Engineer: The target is a baseplate protein J-like domain-containing protein from Pseudomonadota: MNRSAPTVDGRDLERSITQLLVPRISDAMTGDEPFYPIHGPFERETMKAQPAQPPEYDIAFVLRADERIMWPIEAKVLETPKAVAAYIKDVRDEFLTCRYAPFSNSGAMIGYLLSGTEDAAFDKIAEKLSCVLEPLVEHPGRPNRRSQHIRAVPTGKSYPVEFGCYHIIFAYRDLKRIPVGMS

The starting minibinder is: MIRYLYVKNKEDDEEIADIIEIDEEAEEEDIKSLLEFFMDYGDESWRKFEERAGRGKEFKEILGEFLERR

This is the structural model for those sequences.
Amino acid sequence: MNRSAPTVDGRDLERSITQLLVPRISDAMTGDEPFYPIHGPFERETMKAQPAQPPEYDIAFVLRADERIMWPIEAKVLETPKAVAAYIKDVRDEFLTCRYAPFSNSGAMIGYLLSGTEDAAFDKIAEKLSCVLEPLVEHPGRPNRRSQHIRAVPTGKSYPVEFGCYHIIFAYRDLKRIPVGMS
Amino acid sequence: MIRYLYVKNKEDDEEIADIIEIDEEAEEEDIKSLLEFFMDYGDESWRKFEERAGRGKEFKEILGEFLERR
């Protein structure tokens, strides 16, 4: 029975989608921008508690003039309640505590949607975050939302207190599973 | 245009491929939106960089020069 139905392992699939997305972001850029995209960078400002470990982002735009300044993007495959919970954890526990994006007043979450509708996914995210996800009027007709937050700035730091989270869904429907070597 | 994202996995010593259809036009629009969103929200972050780095050039000037070349 397990081999007769599609199975999506979100860990390998999420990594693969993200790894292949970064070159496509680069291809959409001219190369003259004051920033560049990178896959898997470590944050250089913040650390977890002891033993210290820097956060590792899925994607970040990095400022060329000061590579300590990053605009991070975290990504999740949105197929299960556990994956949605992980999405929410990145916002609440990492972005809103300034562990992610300490120097920025914004950052992004990407959801890779394999089934269902973008609106239903945003409704669930808004419910779990207990916030409003507002459409971006500058980008009508796209599955983009924005949420506004006040974040907890660590004592002695001057990180931006107001934080905007960008929520975008990339719809990757029609997953198929085949044995390798079929023709 | 449709592209296929090909992901190889191993299950029980068999290689299995997950294939996702990607609508290239829709993905390009999503990427453009992400870039434009970053550009719209990046001003304050880059202004804070200028303050920390001691540079005299504001983010708006750098960004304006970039946008004019488009």
């Amino acid at each position: 029975m397990n081999r007769s139905a599609p199975t999506v392992d979100g860990r390998d699939l999420e990594r693969s989608i993200t790894q292949l997305l970064v070159p496509r972001i680069s291809d959409a850029m001219t190369g003259d921008e004051p920033f560049y995209p990178i896959h898997g960078p470590f944050e250089r400002e913040t650390m977890k508690a002891q033993p210290a470990q820097p956060p590792e982002y899925d994607i970040a735009f990095v400022l060329r003039a000061d590579e300590r300044i990053m605009w991070p993007i975290e990504a999740k495959v949105l197929e299960t309640p556990k994956a949605v919970a992980a999405y929410i954890k990145d916002v609440r526990d990492e972005f809103l505590t300034c562990r992610y994006a300490p120097f920025s007043n914004s950052g992004a979450m990407i959801g890779y949607l394999l089934s269902g509708t973008e609106d239903a996914a945003f409704d669930k995210i808004a419910e779990k975050l207990s916030c409003v996800l507002e459409p971006l009027v500058e980008h009508p007709g796209r599955p983009n939302r924005r949420s506004q937050h006040i974040r907890a700035v660590p004592t002695g730091k001057s990180y931006p207190v107001e934080f905007g989270c960008y929520h975008i869904i990339f719809a990757y429907r029609d997953l198929k599973r085949i044995p390798v070597g079929m023709s | 245009m449709i592209r296929y994202l090909y992901v190889k996995n191993k299950e029980d010593d068999e290689e299995i491929a997950d294939i996702i259809e990607i609508d290239e036009e829709a993905e390009e629009e999503d990427i453009k939106s992400l870039l434009e969103f970053f550009m719209d929200y990046g001003d304050e972050s880059w202004r804070k960089f200028e303050e920390r780095a001691g540079r005299g050039k504001e983010f708006k000037e750098i960004l304006g020069e970039f946008l004019e070349r488009r």

Analyst: Every structure and binding outcome here comes from prediction, not measurement.

Engineer: What happens with F38Y and R52V in the binder? F38 rests against target F35, F61 and W71, while R52 has no regular partner.

Analyst: Predicted binding is weaker, with no reliable pose. A hydroxyl may be costly to bury among those aromatic rings, though R52V could also matter.

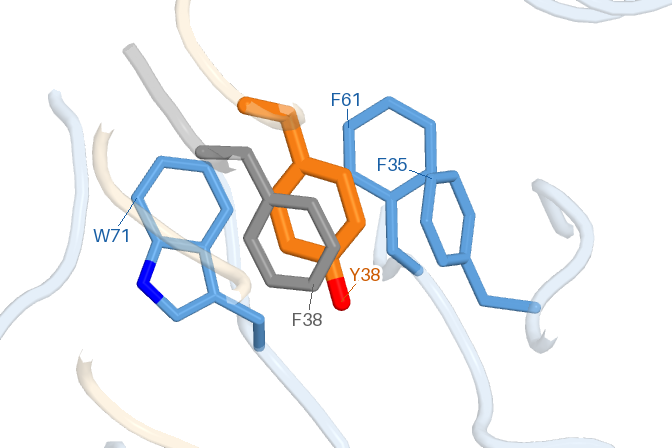
Binder F38Y, old side chain gray and new orange, with target F35, F61 and W71 in blue. The close-ups each come from a single predicted structure, whose polar contacts are dashed; only those that persist from model to model count as bonds in the text.

Engineer: How about D12N, A26L and K48R? Only A26 contacts the target, through a backbone hydrogen bond to its R142.

Analyst: Computed binding goes down. The candidate's placement is uncertain, so contacts cannot explain why.

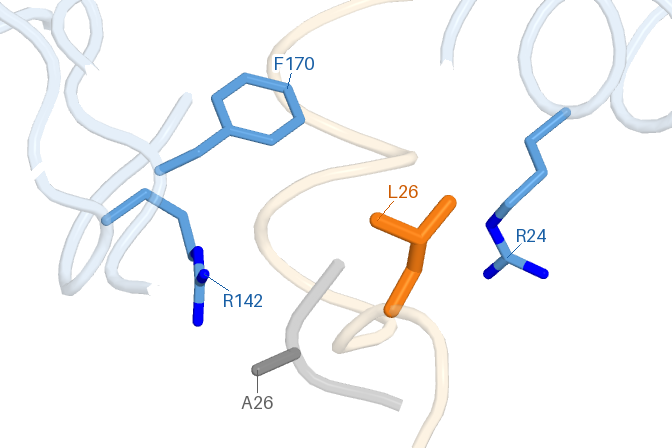
A26L overlaid on the earlier pose, near target R24, R142 and F170.

Engineer: And V7K with E11L? V7 touches target L13 and S16, and E11 forms a salt bridge with target R177.

Analyst: This is expected to be a weaker binder. There is no dependable pose, but placing a charge beside leucine or removing the salt bridge could hurt.

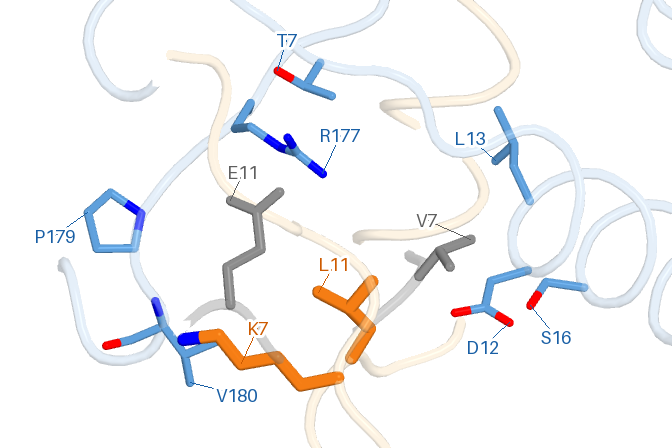
V7K and E11L overlaid on the earlier pose, near target L13, S16 and R177.

Engineer: What does K32E do alone? K32 has no consistent target contact.

Analyst: The modelled interaction gets stronger, making this the baseline. E32 has no consistent partner either, though elsewhere binder I19 gains a backbone hydrogen bond with target L175. The charge reversal may suit a site with several arginines.

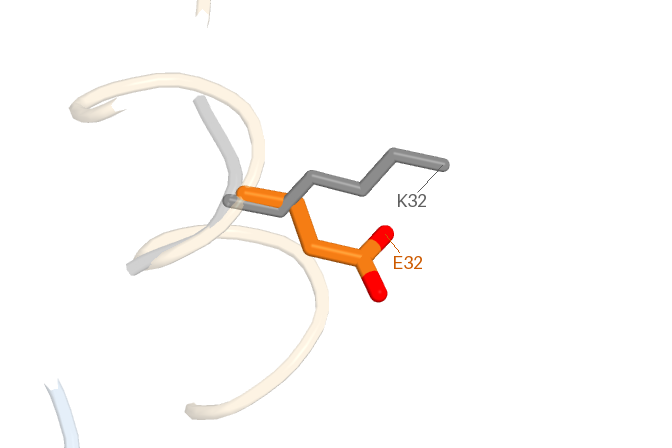
K32E, with no target residue close enough to draw.

Engineer: Suppose we add D30E. D30 forms a salt bridge with target R142 and touches the target's P143 and F170.

Analyst: Predicted binding is weaker. E30 keeps those contacts and reaches target I168, while the backbone bond to target L175 disappears. The local contacts offer no clear explanation.

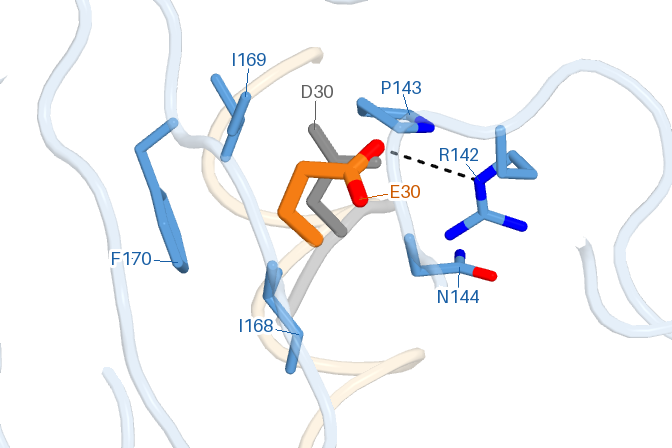
D30E beside target R142, P143, I168 and F170.

Engineer: What about F37L and L63F? F37 lies against target W71, L136 and Y166, and binder L63 has no steady partner.

Analyst: Computed binding is about the same, so the baseline stays. L37 adds target N144 and I168, and F63 reaches target P34 and F35, apparently without net benefit.

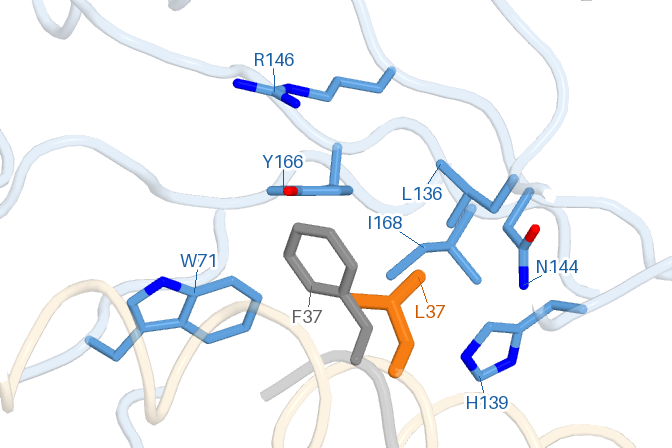
F37L among target W71, L136, N144, Y166 and I168.

Engineer: And S33H with F49L? S33 touches target H139 and hydrogen-bonds to target Y166. F49 sits on target I69 and F103.

Analyst: The modelled interaction gets weaker. H33 hydrogen-bonds to target N144 instead, while L49 keeps both partners. The bulkier histidine may fit poorly, but its effect is not isolated.

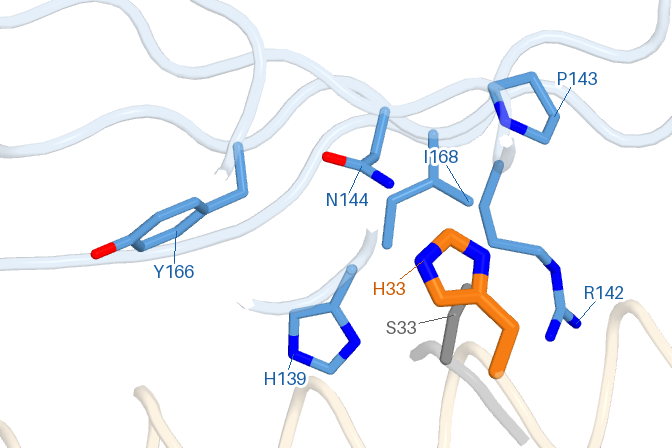
S33H near target H139, R142, N144 and Y166.

Engineer: Consider D18P, I22L and I62E. D18 pairs with target R177 close to the target's like-charged D174, I22 touches target Y172, and I62 has no steady contact.

Analyst: Predicted binding is far weaker, and the pose is unresolved. Proline lacks a backbone NH and could distort the binder's second strand, which pairs with the target backbone. The other substitutions may contribute.

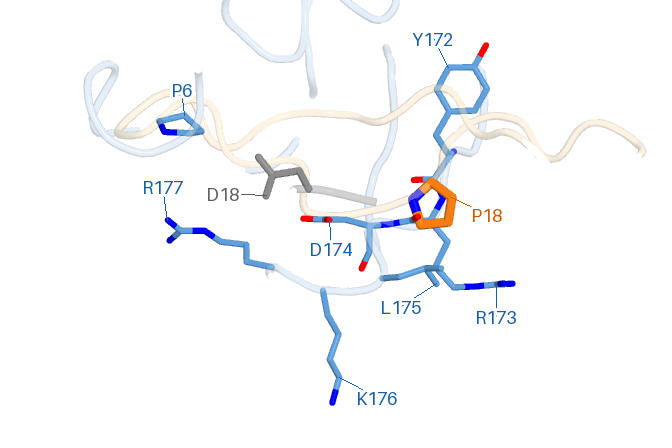
D18P overlaid on the earlier pose, near target D174, L175 and R177.

Engineer: How do I16M and E29L fare? I16 leans on target R177, and E29 makes a salt bridge with target R142.

Analyst: Computed binding goes down sharply. No trustworthy pose emerges, so losing the charge pair or a strand-favoring isoleucine are only possible causes.

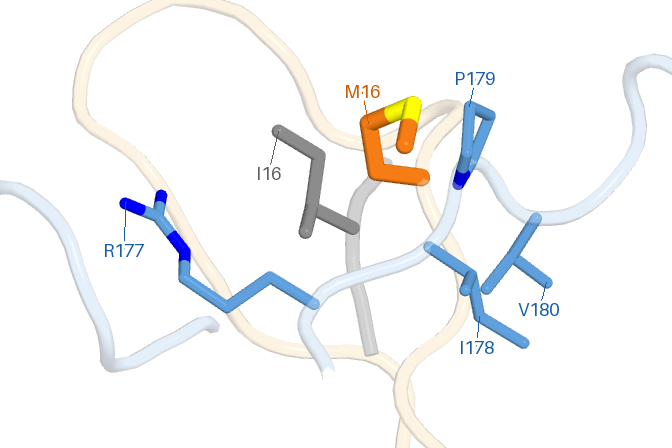
I16M overlaid on the earlier pose, beside target R177 through V180.

Engineer: What if F37L comes with F49Q? The phenylalanines touch target W71, L136 and Y166, and target I69 and F103, respectively.

Analyst: The modelled interaction is essentially unchanged. L37 again adds target N144 and I168. Q49 loses target I69 but hydrogen-bonds to the backbone of target F103, perhaps an even trade.

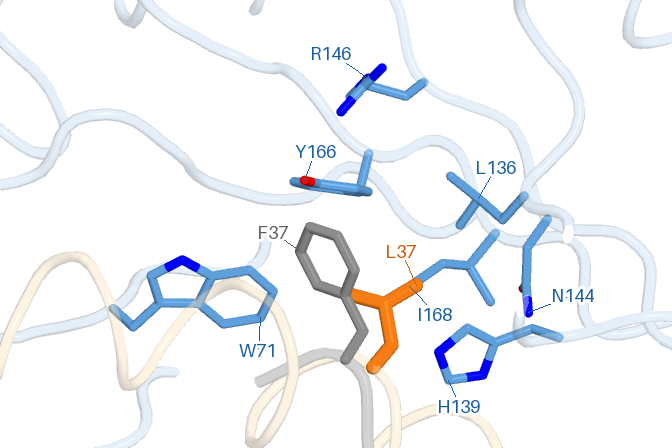
F37L with target W71, N144, Y166 and I168.

Engineer: And A17W, I20R and D30Q? A17 pairs backbones with target I178, I20 touches target Y172 and D174, and D30 contacts target R142, P143 and F170.

Analyst: Predicted binding holds about level, and the baseline stays. The pose shifts: W17 meets target L13, L175 and R177, R20 has no steady partner, and Q30 swaps its salt bridge for hydrogen bonds to target P143, N144 and I169. Gains and losses may cancel.

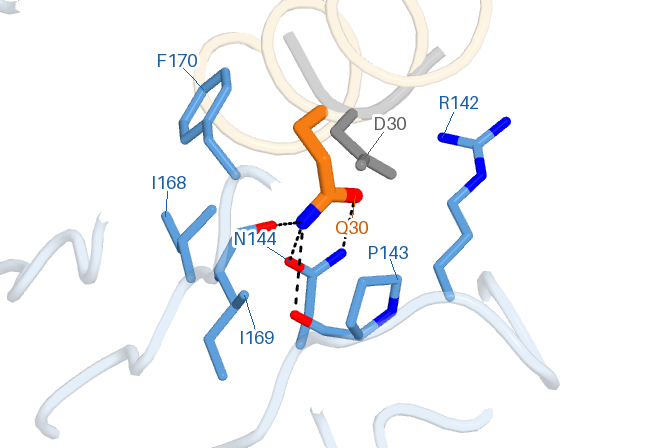
D30Q near target R142, P143, N144 and I169.

Engineer: What about F37L with E50L? F37 touches target W71, L136 and Y166, while E50 has no regular contact.

Analyst: Predicted binding is stronger, and both join the baseline. L37 makes the same contacts as before, and L50 settles against target I69. Since the other F37L candidates hold level, this hydrophobic contact is the likelier cause, although E50L never appears alone.

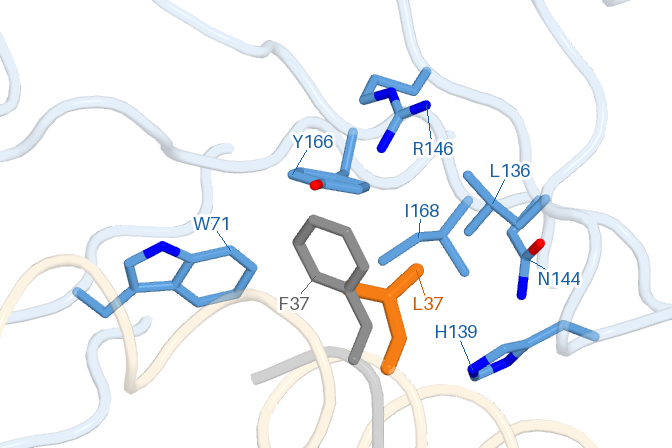
F37L alongside target L136, N144, Y166 and I168.

Engineer: Take A17I, A26K and D43I. A17 has its backbone bond to target I178, and the other two currently lack steady partners.

Analyst: This is expected to be a far stronger binder, and it becomes the baseline. Binder I17 keeps the bond and adds target V180, I43 meets target F35, and K26 only grazes target E118 and P143. A strand-favoring side chain and more hydrophobic burial plausibly help, but the credit cannot be divided.

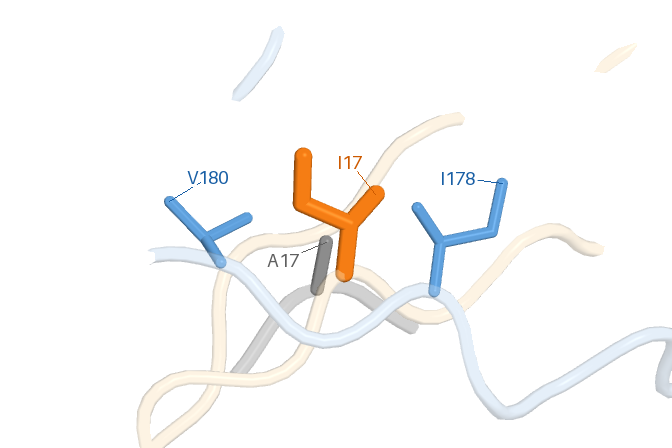
A17I beside target I178 and V180.

Engineer: How about D18Y, E27Q and F66K? D18 is near target D174. E27 touches target L21, salt-bridges to target R24 and hydrogen-bonds to target Y172. F66 covers target E33, P34 and F35.

Analyst: Computed binding goes down. Y18 reaches target L13, L114 and R177, Q27 retains only target R24, through a hydrogen bond, and K66 pairs with target D32 but leaves target F35. The lost R24 salt bridge and aromatic packing may outweigh the additions.

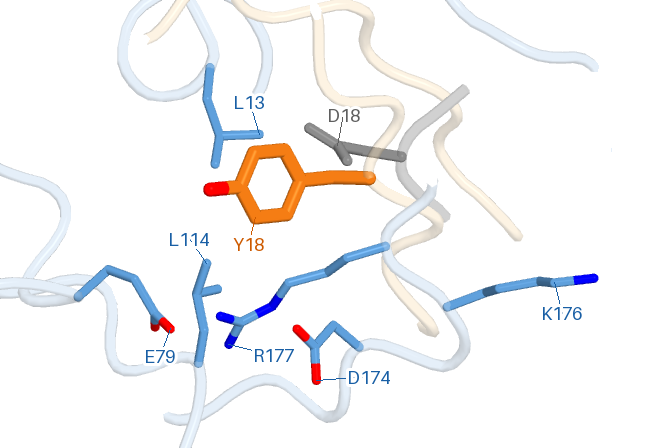
D18Y near target L13, L114, D174 and R177.

Engineer: And E11Y, Y41Q and F49L? E11 now has no steady partner. Y41 hydrogen-bonds to target S106 and E138 and touches target Y166, and F49 touches target I69 and F103.

Analyst: Predicted binding barely moves, so none is kept. Y11 remains unengaged, Q41 hydrogen-bonds to target Y166, and L49 keeps both partners, suggesting some tolerance at these positions.

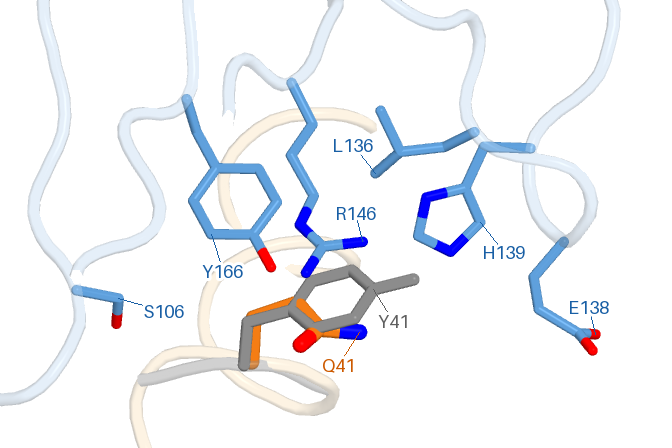
Y41Q near target S106, E138 and Y166.

Engineer: What do D30A and E32R do? In this baseline, D30 touches target F170 and E32 forms a salt bridge with target R142.

Analyst: The modelled interaction stays about the same, and the baseline stands. A30 still touches target F170, and R32 hydrogen-bonds to the backbone of target A28. A negative charge at binder position 32 seems dispensable in this combination.

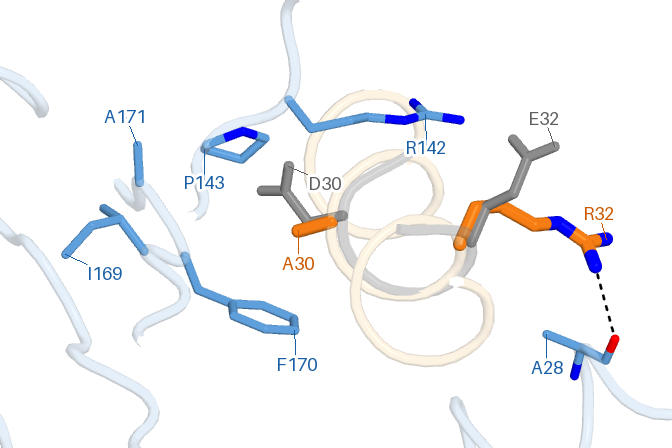
D30A and E32R with target A28, R142 and F170.

Engineer: Which candidate ranks best overall?

Analyst: The one carrying A17I, A26K, K32E, F37L, D43I and E50L, whose predicted binding is far stronger than the start's: MIRYLYVKNKEDDEEIIDIIEIDEEKEEEDIESLLELFMDYGIESWRKFLERAGRGKEFKEILGEFLERR

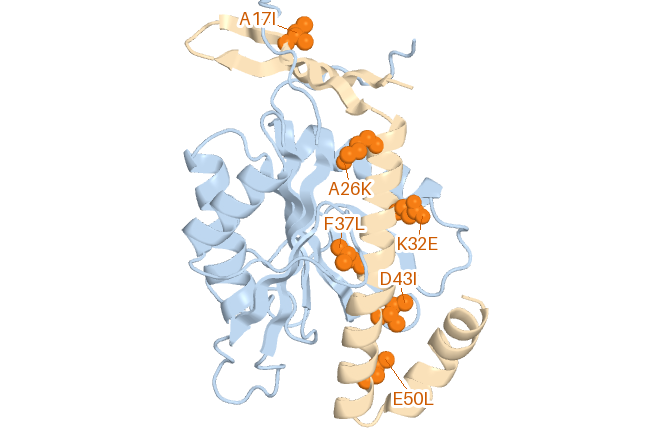
The final complex, target pale blue and binder pale orange, with side chains that differ from the start as orange spheres.

Engineer: So what does this target want from a binder?

Analyst: The predictions favor a strand that pairs with the target backbone between R173 and V180, with isoleucines at binder positions 16, 17, 19 and 20. They also favor a broad hydrophobic face on the first helix. Binder I31, L34 and L35 line it, aromatic F38 and W46 meet target F35, F61 and W71, and aliphatic I43 and L50 extend it over target F35 and I69. Binder F66 adds packing from the second helix, while binder glutamates 27, 28 and 36 pair with target R24 or R142.

Binder positions 37, 41 and 49 accept alternatives in some combinations. The predictions disfavor D30E, along with candidates that put proline in the pairing strand, add polarity at binder positions 7, 38 or 66, or remove the acid at 27 or 29. Apart from D30E, those warnings rest on grouped substitutions, so each individual cause remains an inference.